Substitutions at the interface between a nanobody and an archaeal DUF2110 protein

The surface covered by the nanobody comprises a helix of the target, the loop leading into it, and an adjoining patch where a second loop lies beside two aromatic strand residues. The target is a DUF2110 family protein from Archaea, and this face of it mixes charged and hydrophobic side chains.

Target sequence: MENVYYFEEKERKDVIKILESEQDDFFKRMGFTVRESDLLGSVRKGYFLYLKANSEELDRAEKKLEGLALKKLMGEEKKIISAAFAREEENAACGMGMIFG

Starting nanobody sequence: AVQLQASGGGFVQPGGSLRLSCAASGFTDDDYIMGWFRQAPGKEREFVSYILASFGIPYYEDSVKGRFTISRDNSKNTVYLQMNSLRAEDTATYYCAADREPEDARLPEEYGYWGQGTQVTVSS

Folding the sequences together gives this model.
């Protein structure tokens, strides 16, 4: 399952601090991807945060992110941006497809 | 109140071009999706293209991909549909629509705001 969030440059330090916390390795173990929004075709500057995990892990991740100024993408926005991340993952897997999924 | 004004239709020969405009008013921010739909006489309204207004990311129906380009002018709250290499099958009334959170932006029933149609006629 997937969740996608958008955040602005001014939030970047706080977001990264949580994702790469030395005291809590939850996101390091779960895995996450952050991309500049313009690399995914957006004219709105900032970043997308992509999480792919089971529903229980995604719910825990969302609770850990509650204090940050993130926009959770829903509906068609989520589908479009998630598809961009999935294509990027697929392209990497295409060169390494039989190694992992 | 949200209002949409579509314009730019006309009569062209096959292979010609037209640029449709949809001016939006009443939105307080850019968190919406804007779409173009078309309806030929006797047929159901069909999806053409949409754009994420805040992110500027487009999506196209397969038969128009490569011929039509949707874009947005943030300063005027206006979305454009540039239609190139027009074919007789593109003849229809074109409608713009908008909504904040459609679950499937290809479906007309997901949109709450609609502009008046503008006619595009492509004939030999």
């Amino acid at each position: 399952m997937e969740n996608v969030y958008y955040f602005e440059e001014k939030e970047r330090k706080d977001v990264i601090k949580i994702l790469e916390s030395e005291q809590d390795d939850f996101f390091k173990r779960m895995g996450f991807t952050v991309r500049e929004s313009d690399l995914l075709g957006s004219v709105r500057k900032g970043y997308f945060l992509y999480l792919k995990a089971n529903s229980e892990e995604l719910d825990r991740a969302e609770k850990k992110l509650e204090g940050l100024a993130l926009k959770k993408l829903m509906g068609e926005e989520k589908k479009i941006i998630s598809a961009a991340f999935a294509r990027e993952e697929e392209n990497a897997a295409c060169g390494m497809g039989m190694i992992f999924g | 109140a949200v209002q949409l004004q579509a314009s730019g239709g006309g009569f062209v020969q096959p292979g010609g071009s037209l640029r449709l405009s949809c001016a939006a008013s009443g939105f307080t921010d850019d968190d919406y999706i804007m779409g173009w739909f078309r309806q030929a006489p006797g047929k159901e309204r069909e999806f053409v293209s949409y754009i994420l207004a805040s992110f500027g990311i487009p999506y196209y129906e397969d038969s128009v991909k490569g011929r039509f380009t949707i874009s947005r002018d943030n300063s005027k709250n206006t979305v454009y549909l540039q239609m190139n290499s027009l074919r007789a099958e593109d003849t229809a009334t074109y409608y713009c629509a908008a909504d904040r959170e459609p679950e499937d932006a290809r479906l007309p029933e997901e949109y709450g705001y609609w502009g008046q149609g503008t006619q595009v006629t492509v004939s030999s």

Numbering is sequential along each chain and follows no antibody scheme. All structures and outcomes here come from computation, and none from experiment. Each trial applies one or more substitutions to the incumbent, the best nanobody so far, and is judged against it.

Trial 1. D104K reverses the charge of Asp104 in the binder's CDR3, which lies close to the similarly charged Glu76 of the target. The predicted consequence is greatly weakened binding. The variant cannot be placed reliably on the target, and the original contacts do not explain why removing an apparent repulsion should cost so much.

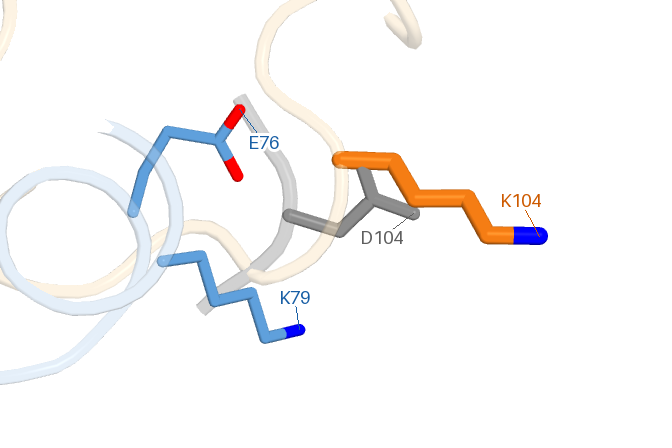
D104K near target Glu76 and Lys79, with the old side chain in gray, the new one in orange and target residues in blue. Each close-up shows one of several predicted models, with close polar atoms joined by dashes; the text follows the consensus of the predictions, so the two can differ.

Trial 2. Y50R, S54K and F55Q alter CDR2. Tyr50 hydrogen-bonds to target Glu76 and rests against it and Ile80, while Ser54 only grazes the surface. Phe55 lies among target Tyr6, Ser42, Arg44, Phe48, Leu73 and Glu77. The expected effect on affinity is severely detrimental. No dependable complex emerges, plausibly because two aromatic packing surfaces give way to flexible polar chains.

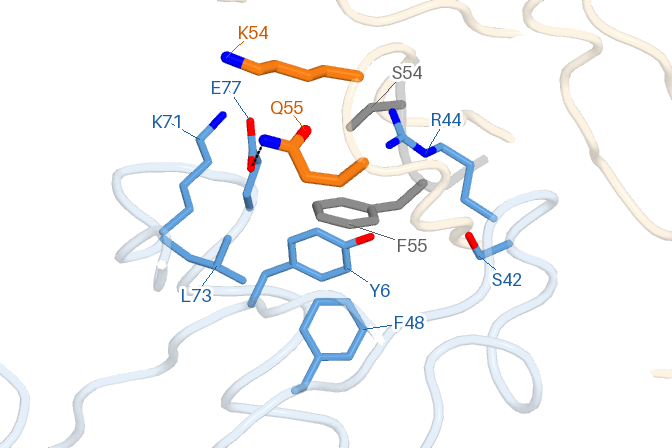
F55Q and S54K, with target residues including Tyr6, Arg44, Phe48 and Glu77.

Trial 3. F55R, G56M and E103S replace the same phenylalanine, a glycine that skims target Gly41 and Val43, and a CDR3 glutamate whose backbone bonds to target Lys79. Modelled binding deteriorates sharply versus the incumbent. The new contacts are uncertain. Arginine may suit the partly hydrophobic site of Phe55 poorly, but its share cannot be separated from the others.

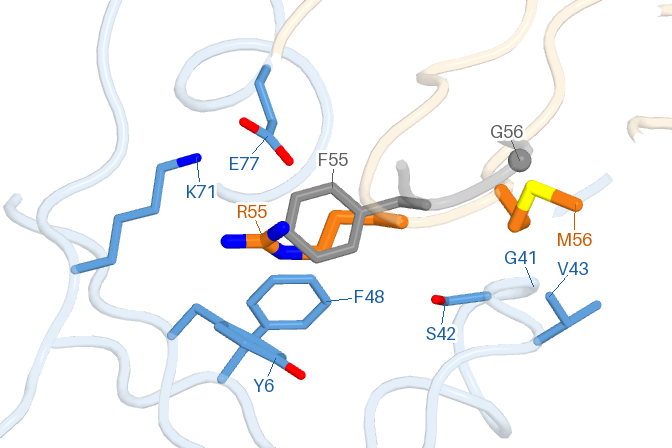
F55R and G56M beside target Tyr6, Gly41, Val43 and Phe48.

Trial 4. D31S, S54L and F55Y remove the CDR1 aspartate that forms salt bridges with target Arg44 and Lys71, enlarge the lightly engaged Ser54, and add a hydroxyl to the Phe55 ring. The combination is computed to be unfavorable for binding. No pose is well defined; the lost charge pairing and crowding in CDR2 are both possible causes.

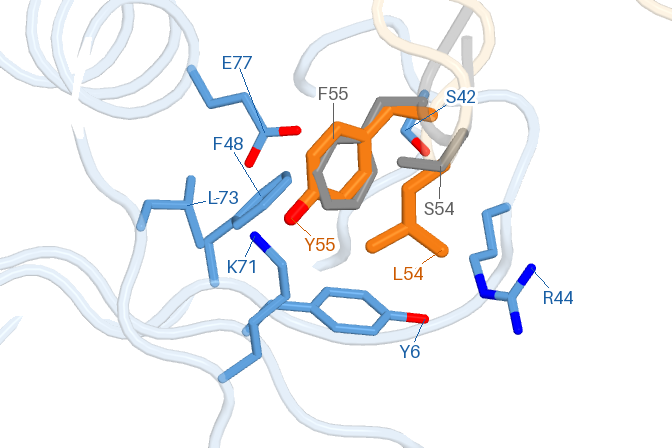
F55Y and S54L beside target Tyr6, Arg44, Phe48 and Lys71.

Trial 5. A105L enlarges a CDR3 alanine that sits against target Glu76 and hydrogen-bonds to it through the backbone. Against the incumbent, it is predicted to lose heavily on binding. The model finds no convincing placement, perhaps because a branched, nonpolar side chain fits badly beside the carboxylate.

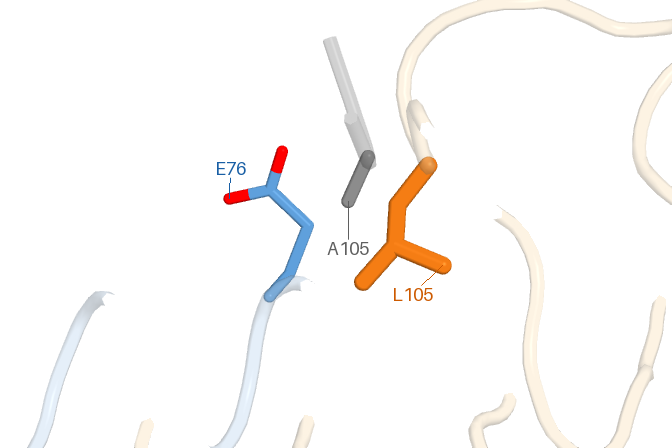
A105L next to target Glu76.

Trial 6. Y50T removes the CDR2 ring that contacts target Glu76 and Ile80. If it goes ahead, the incumbent is expected to be by far the better binder. The variant's geometry is unresolved, but threonine, although it keeps a hydroxyl, is probably too short to reach either partner.

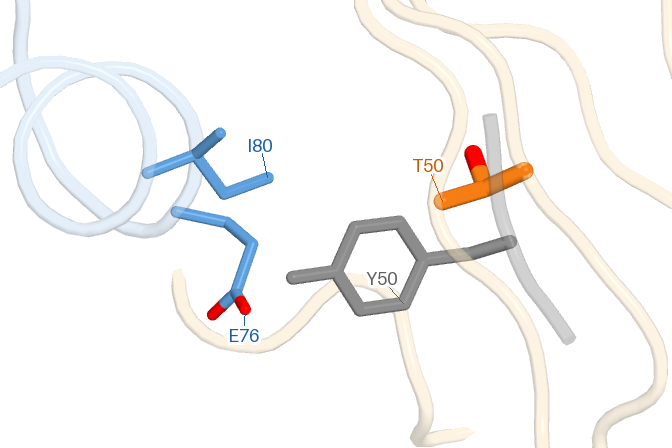
Y50T with target Glu76 and Ile80.

Trial 7. A105R puts a positive charge where alanine lies against target Glu76. The computed consequence is much weaker binding. No trustworthy pose supports a new salt bridge, which suggests that complementary charge is insufficient to accommodate this long side chain.

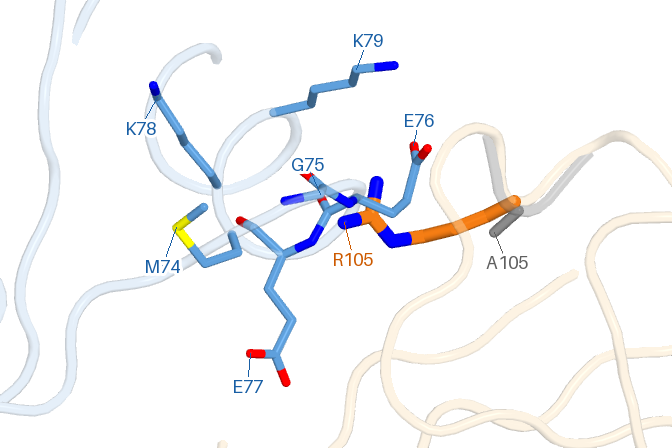
A105R laid onto the earlier design's pose, along target Met74 to Lys79.

Trial 8. L52Y exchanges the CDR2 leucine that nestles against target Glu77 and Ile80. The predicted effect on affinity is strongly detrimental. The complex is poorly defined, possibly because a longer, rigid ring cannot occupy the leucine's space along the helix.

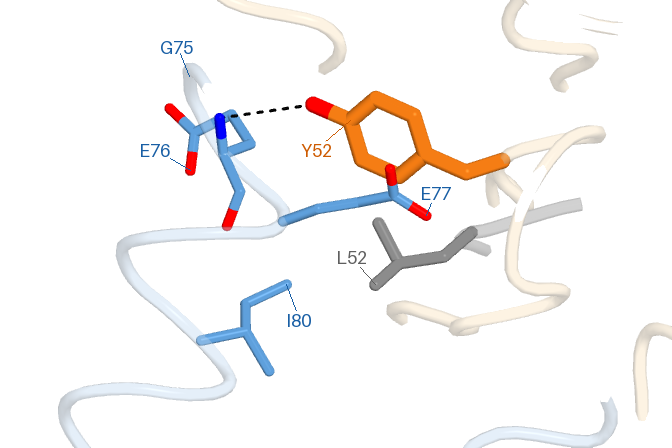
L52Y with target Gly75, Glu76, Glu77 and Ile80.

Trial 9. D31F, G56Q and A105Y replace the aspartate paired with target Arg44 and Lys71, the glycine near target Gly41, and the alanine on target Glu76. Predicted binding falls far below that of the incumbent, still the starting design. No reliable arrangement is found, and lost salt bridges or added bulk could each contribute.

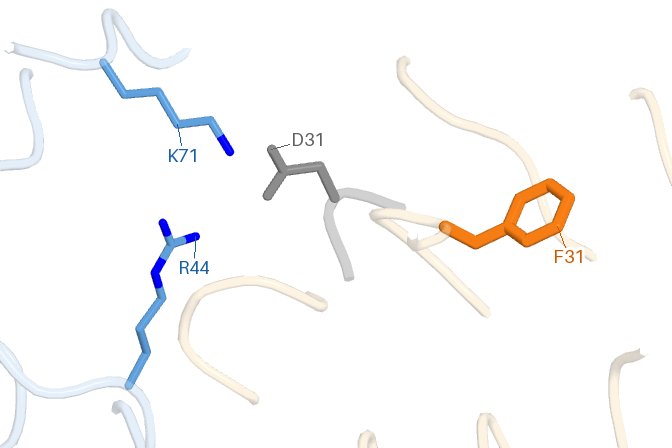
D31F laid onto the earlier design's pose, near target Arg44 and Lys71.

Trial 10. E101N neutralizes a CDR3 glutamate that has no consistent contact with the target. The substitution is predicted to be favorable for binding and is carried forward. Asn101 now lies against target Met74. This contact may account for the gain, as may the removal of negative charge near the acidic start of the target helix.

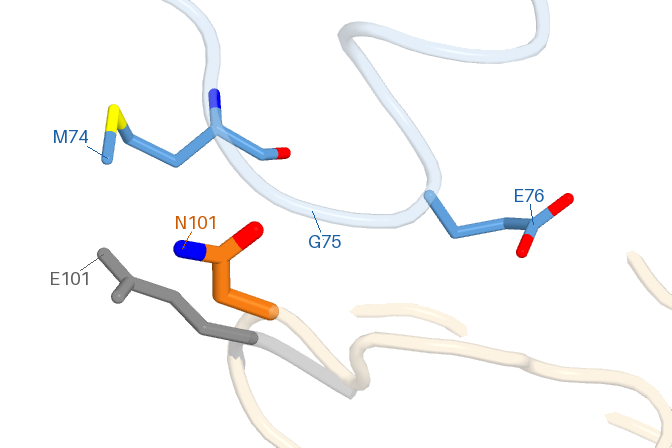
E101N with target Met74, Gly75 and Glu76.

Trial 11. Y50W, P102L and A105H change three residues that hydrogen-bond to target Glu76: Tyr50, which also touches target Ile80, through its side chain, and Pro102 and Ala105 through their backbones. Against the incumbent, the set is predicted to win on binding by a wide margin, and all three are retained. Trp50 and His105 both meet target Ile80, His105 hydrogen-bonds to Glu76, and the Leu102 backbone bonds to Glu76 and Lys79. Binder Asp31 trades its salt bridge with target Lys71 for contacts with Glu76, and binder Asp30 approaches the like charge of Glu77. Binder Tyr59 and Asn101 lose their packing on Ile80 and Met74, respectively. Fuller coverage of Ile80 while Glu76 keeps its polar partners is a reasonable explanation, though no single substitution can be credited.

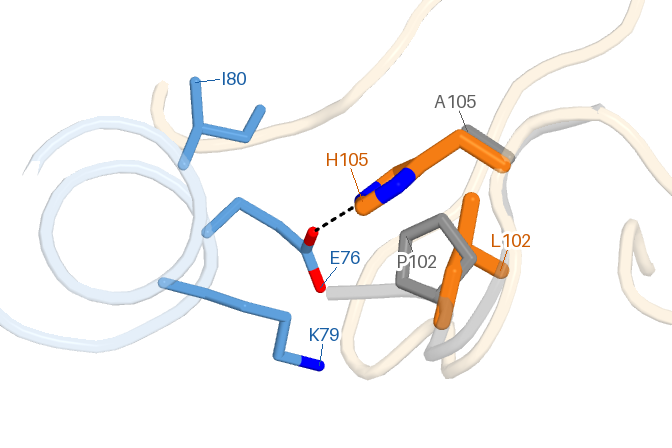
A105H and P102L with target Glu76, Lys79 and Ile80, the old binder laid onto the new pose.

Trial 12. W50I replaces the indole resting on target Ile80 with a smaller aliphatic group. Were it adopted, the incumbent would be much the better binder, according to the prediction. Ile50 scarcely reaches Ile80, and binder Asp31 loses its hold on target Glu76, although binder Leu52 gains contact with Ile81. As with Y50T, the position appears to need the reach of a large ring.

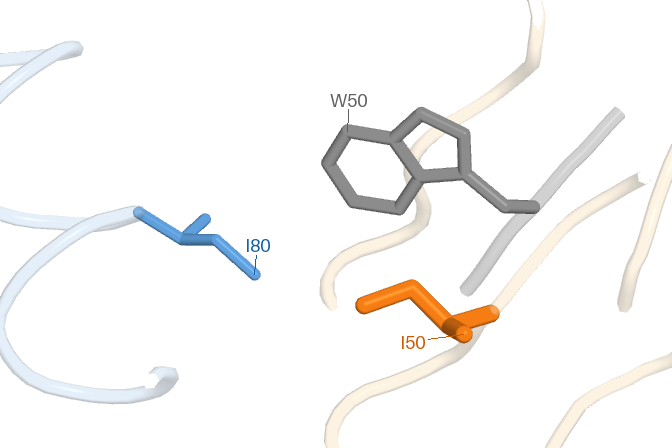
W50I opposite target Ile80.

Trial 13. F55G, P58R and N101Y remove the ring lodged by target Tyr6, Phe48 and Ile81, a CDR2 proline that brushes target Gly41, and the asparagine whose backbone now bonds to target Glu76. The expected consequence is drastically weakened binding. The variant has no credible pose. Emptying the Phe55 site is a likely cause, though it is not tested alone.

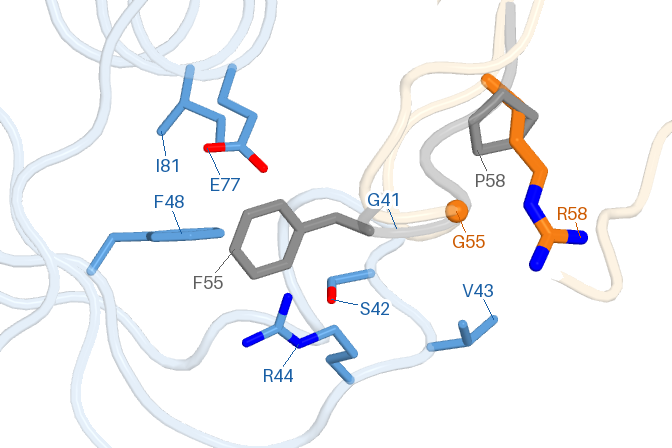
F55G and P58R laid onto the earlier design's pose, near target Gly41 to Arg44, Phe48 and Ile81.

Trial 14. S54F, H105A and G112A replace a serine now hydrogen-bonded to target Glu77, the histidine spanning target Glu76 and Ile80, and a CDR3 glycine without a steady partner. Essentially no effect on affinity is expected, and the incumbent stays. The pose shifts: Phe54 meets target Tyr6, Arg44 and Lys71, Ala105 and Trp50 lie against Glu76, and binder Asp30 and Asp31 form salt bridges with Arg44 and Lys71, respectively. These gains may offset the lost serine and histidine contacts.

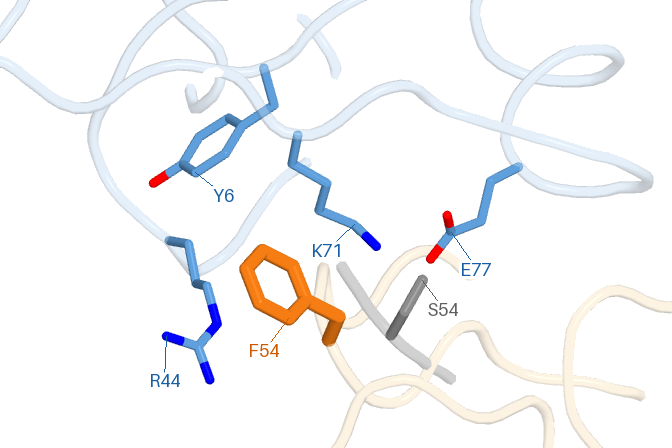
S54F with target Tyr6, Arg44, Lys71 and Glu77.

Trial 15. L52V shortens the leucine lying across target Glu76, Glu77 and Ile80. Computed binding deteriorates greatly versus the incumbent. Valine keeps Glu77 and Ile80 but loses Glu76, and binder Asp31 and Ser54 also lose packing against the helix. Together with L52Y, this implies a space closely matched to leucine.

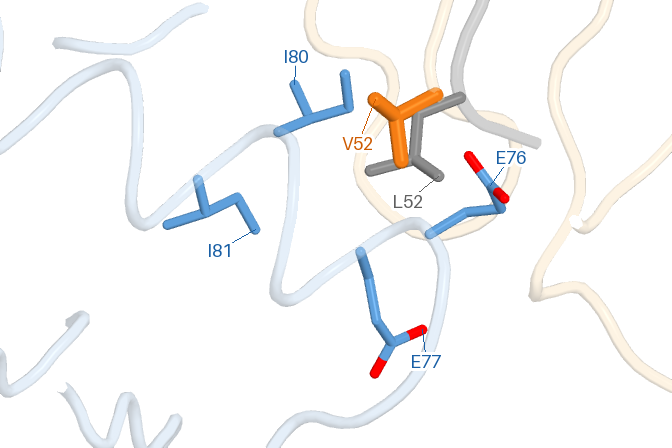
L52V with target Glu76, Glu77, Ile80 and Ile81.

Trial 16. F55Q, P58L and L102K alter the ring beside target Phe48, the proline near target Gly41, and the leucine whose backbone bonds to target Glu76 and Lys79. The set is modelled as highly unfavorable for binding. Its contacts cannot be assigned, but the result again fits a need for phenylalanine at position 55, without isolating it.

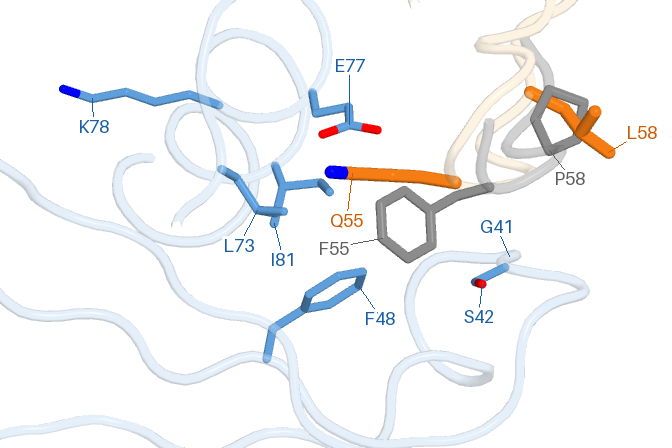
F55Q and P58L laid onto the earlier design's pose, near target Gly41, Phe48, Leu73 and Ile81.

Trial 17. I33V trims one carbon from a CDR1 isoleucine touching target Glu76 and Ile80. It likely ties with the incumbent on predicted binding and is not kept. Val33 retains only Glu76, while binder Ile57 and Arg100 gain contacts with target Phe48 and Glu76, respectively. The extra carbon seems dispensable, or its loss is compensated.

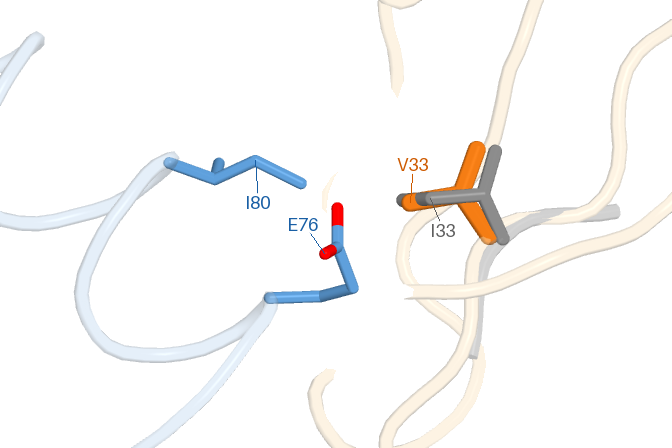
I33V with target Glu76 and Ile80.

Trial 18. I57L moves the branch point of a CDR2 side chain that contacts target Leu40, Gly41, Ser42 and Ile81. If it goes ahead, the incumbent is predicted to remain the better binder. Leu57 touches target Ile80 and Ile81 but leaves Leu40 to Ser42, suggesting that isoleucine better bridges the two parts of the site.

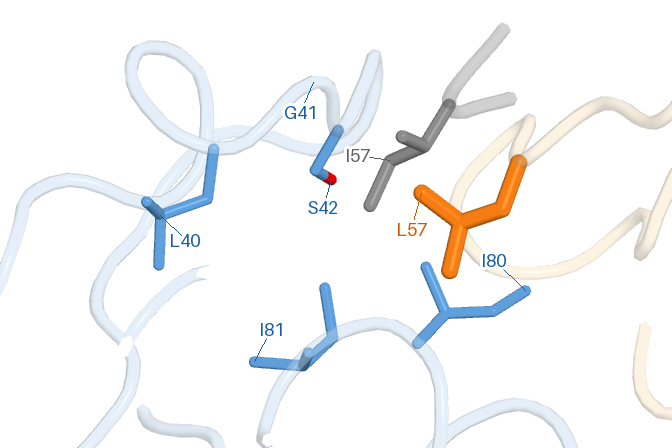
I57L with target Leu40, Gly41, Ser42, Ile80 and Ile81.

Trial 19. D31R replaces the aspartate that lies against target Gly75 to Glu77 and hydrogen-bonds to the backbone of Glu76 and Glu77, despite the nearby negative charge. The predicted consequence is severely weakened binding. No secure pose results. Aspartate probably caps the exposed backbone amides at the start of the helix, an acceptor role that the arginine side chain cannot fill.

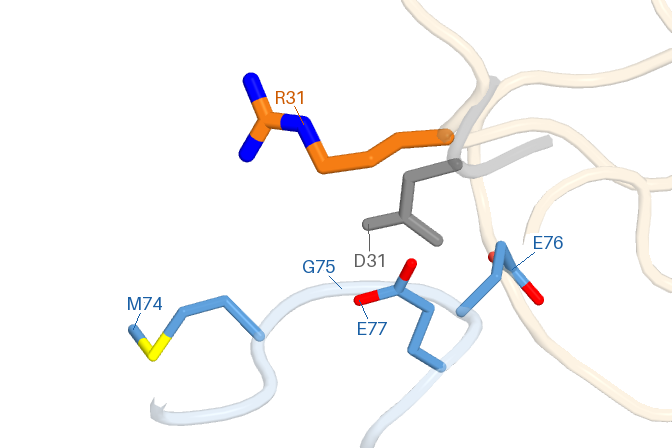
D31R laid onto the earlier design's pose, along target Met74 to Glu77.

The best design carries Y50W, E101N, P102L and A105H. It is predicted to bind far better than the starting nanobody, and its interface is modelled with confidence.

Final nanobody sequence: AVQLQASGGGFVQPGGSLRLSCAASGFTDDDYIMGWFRQAPGKEREFVSWILASFGIPYYEDSVKGRFTISRDNSKNTVYLQMNSLRAEDTATYYCAADRNLEDHRLPEEYGYWGQGTQVTVSS

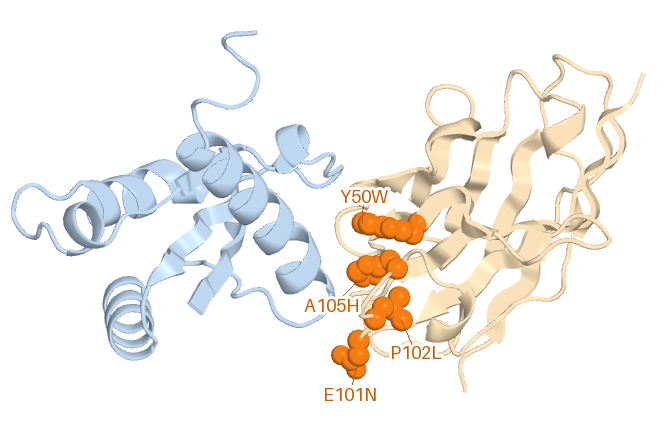
The final complex, with the target in pale blue, the binder in pale orange and side chains that differ from the start as orange spheres.

The predictions favor a binder whose CDR2 supplies closely fitted hydrophobic side chains. Position 50 suits a large aromatic ring over target Ile80, position 52 a leucine along the helix, and position 57 an isoleucine linking target Leu40 to Ser42 with Ile81. Phenylalanine at 55 fills the patch around target Tyr6, Phe48 and Leu73; every variant lacking it fares worse, although always in company with other substitutions.

Around target Glu76 and Glu77, the predictions favor hydrogen bonding, provided by binder Asp31, Ser54, His105 and the backbone of residues 101 and 102. Asparagine is preferred to glutamate at 101, whereas Leu102 and His105 are supported only as a set with Trp50. Position 33 tolerates valine, and alanine can serve at 105 alongside S54F and G112A. The changes to avoid are shrinking position 50, resizing 52, placing leucine at 105 in the starting context, and introducing positive charge at 31, 104 or 105 merely because the neighbouring target surface is acidic.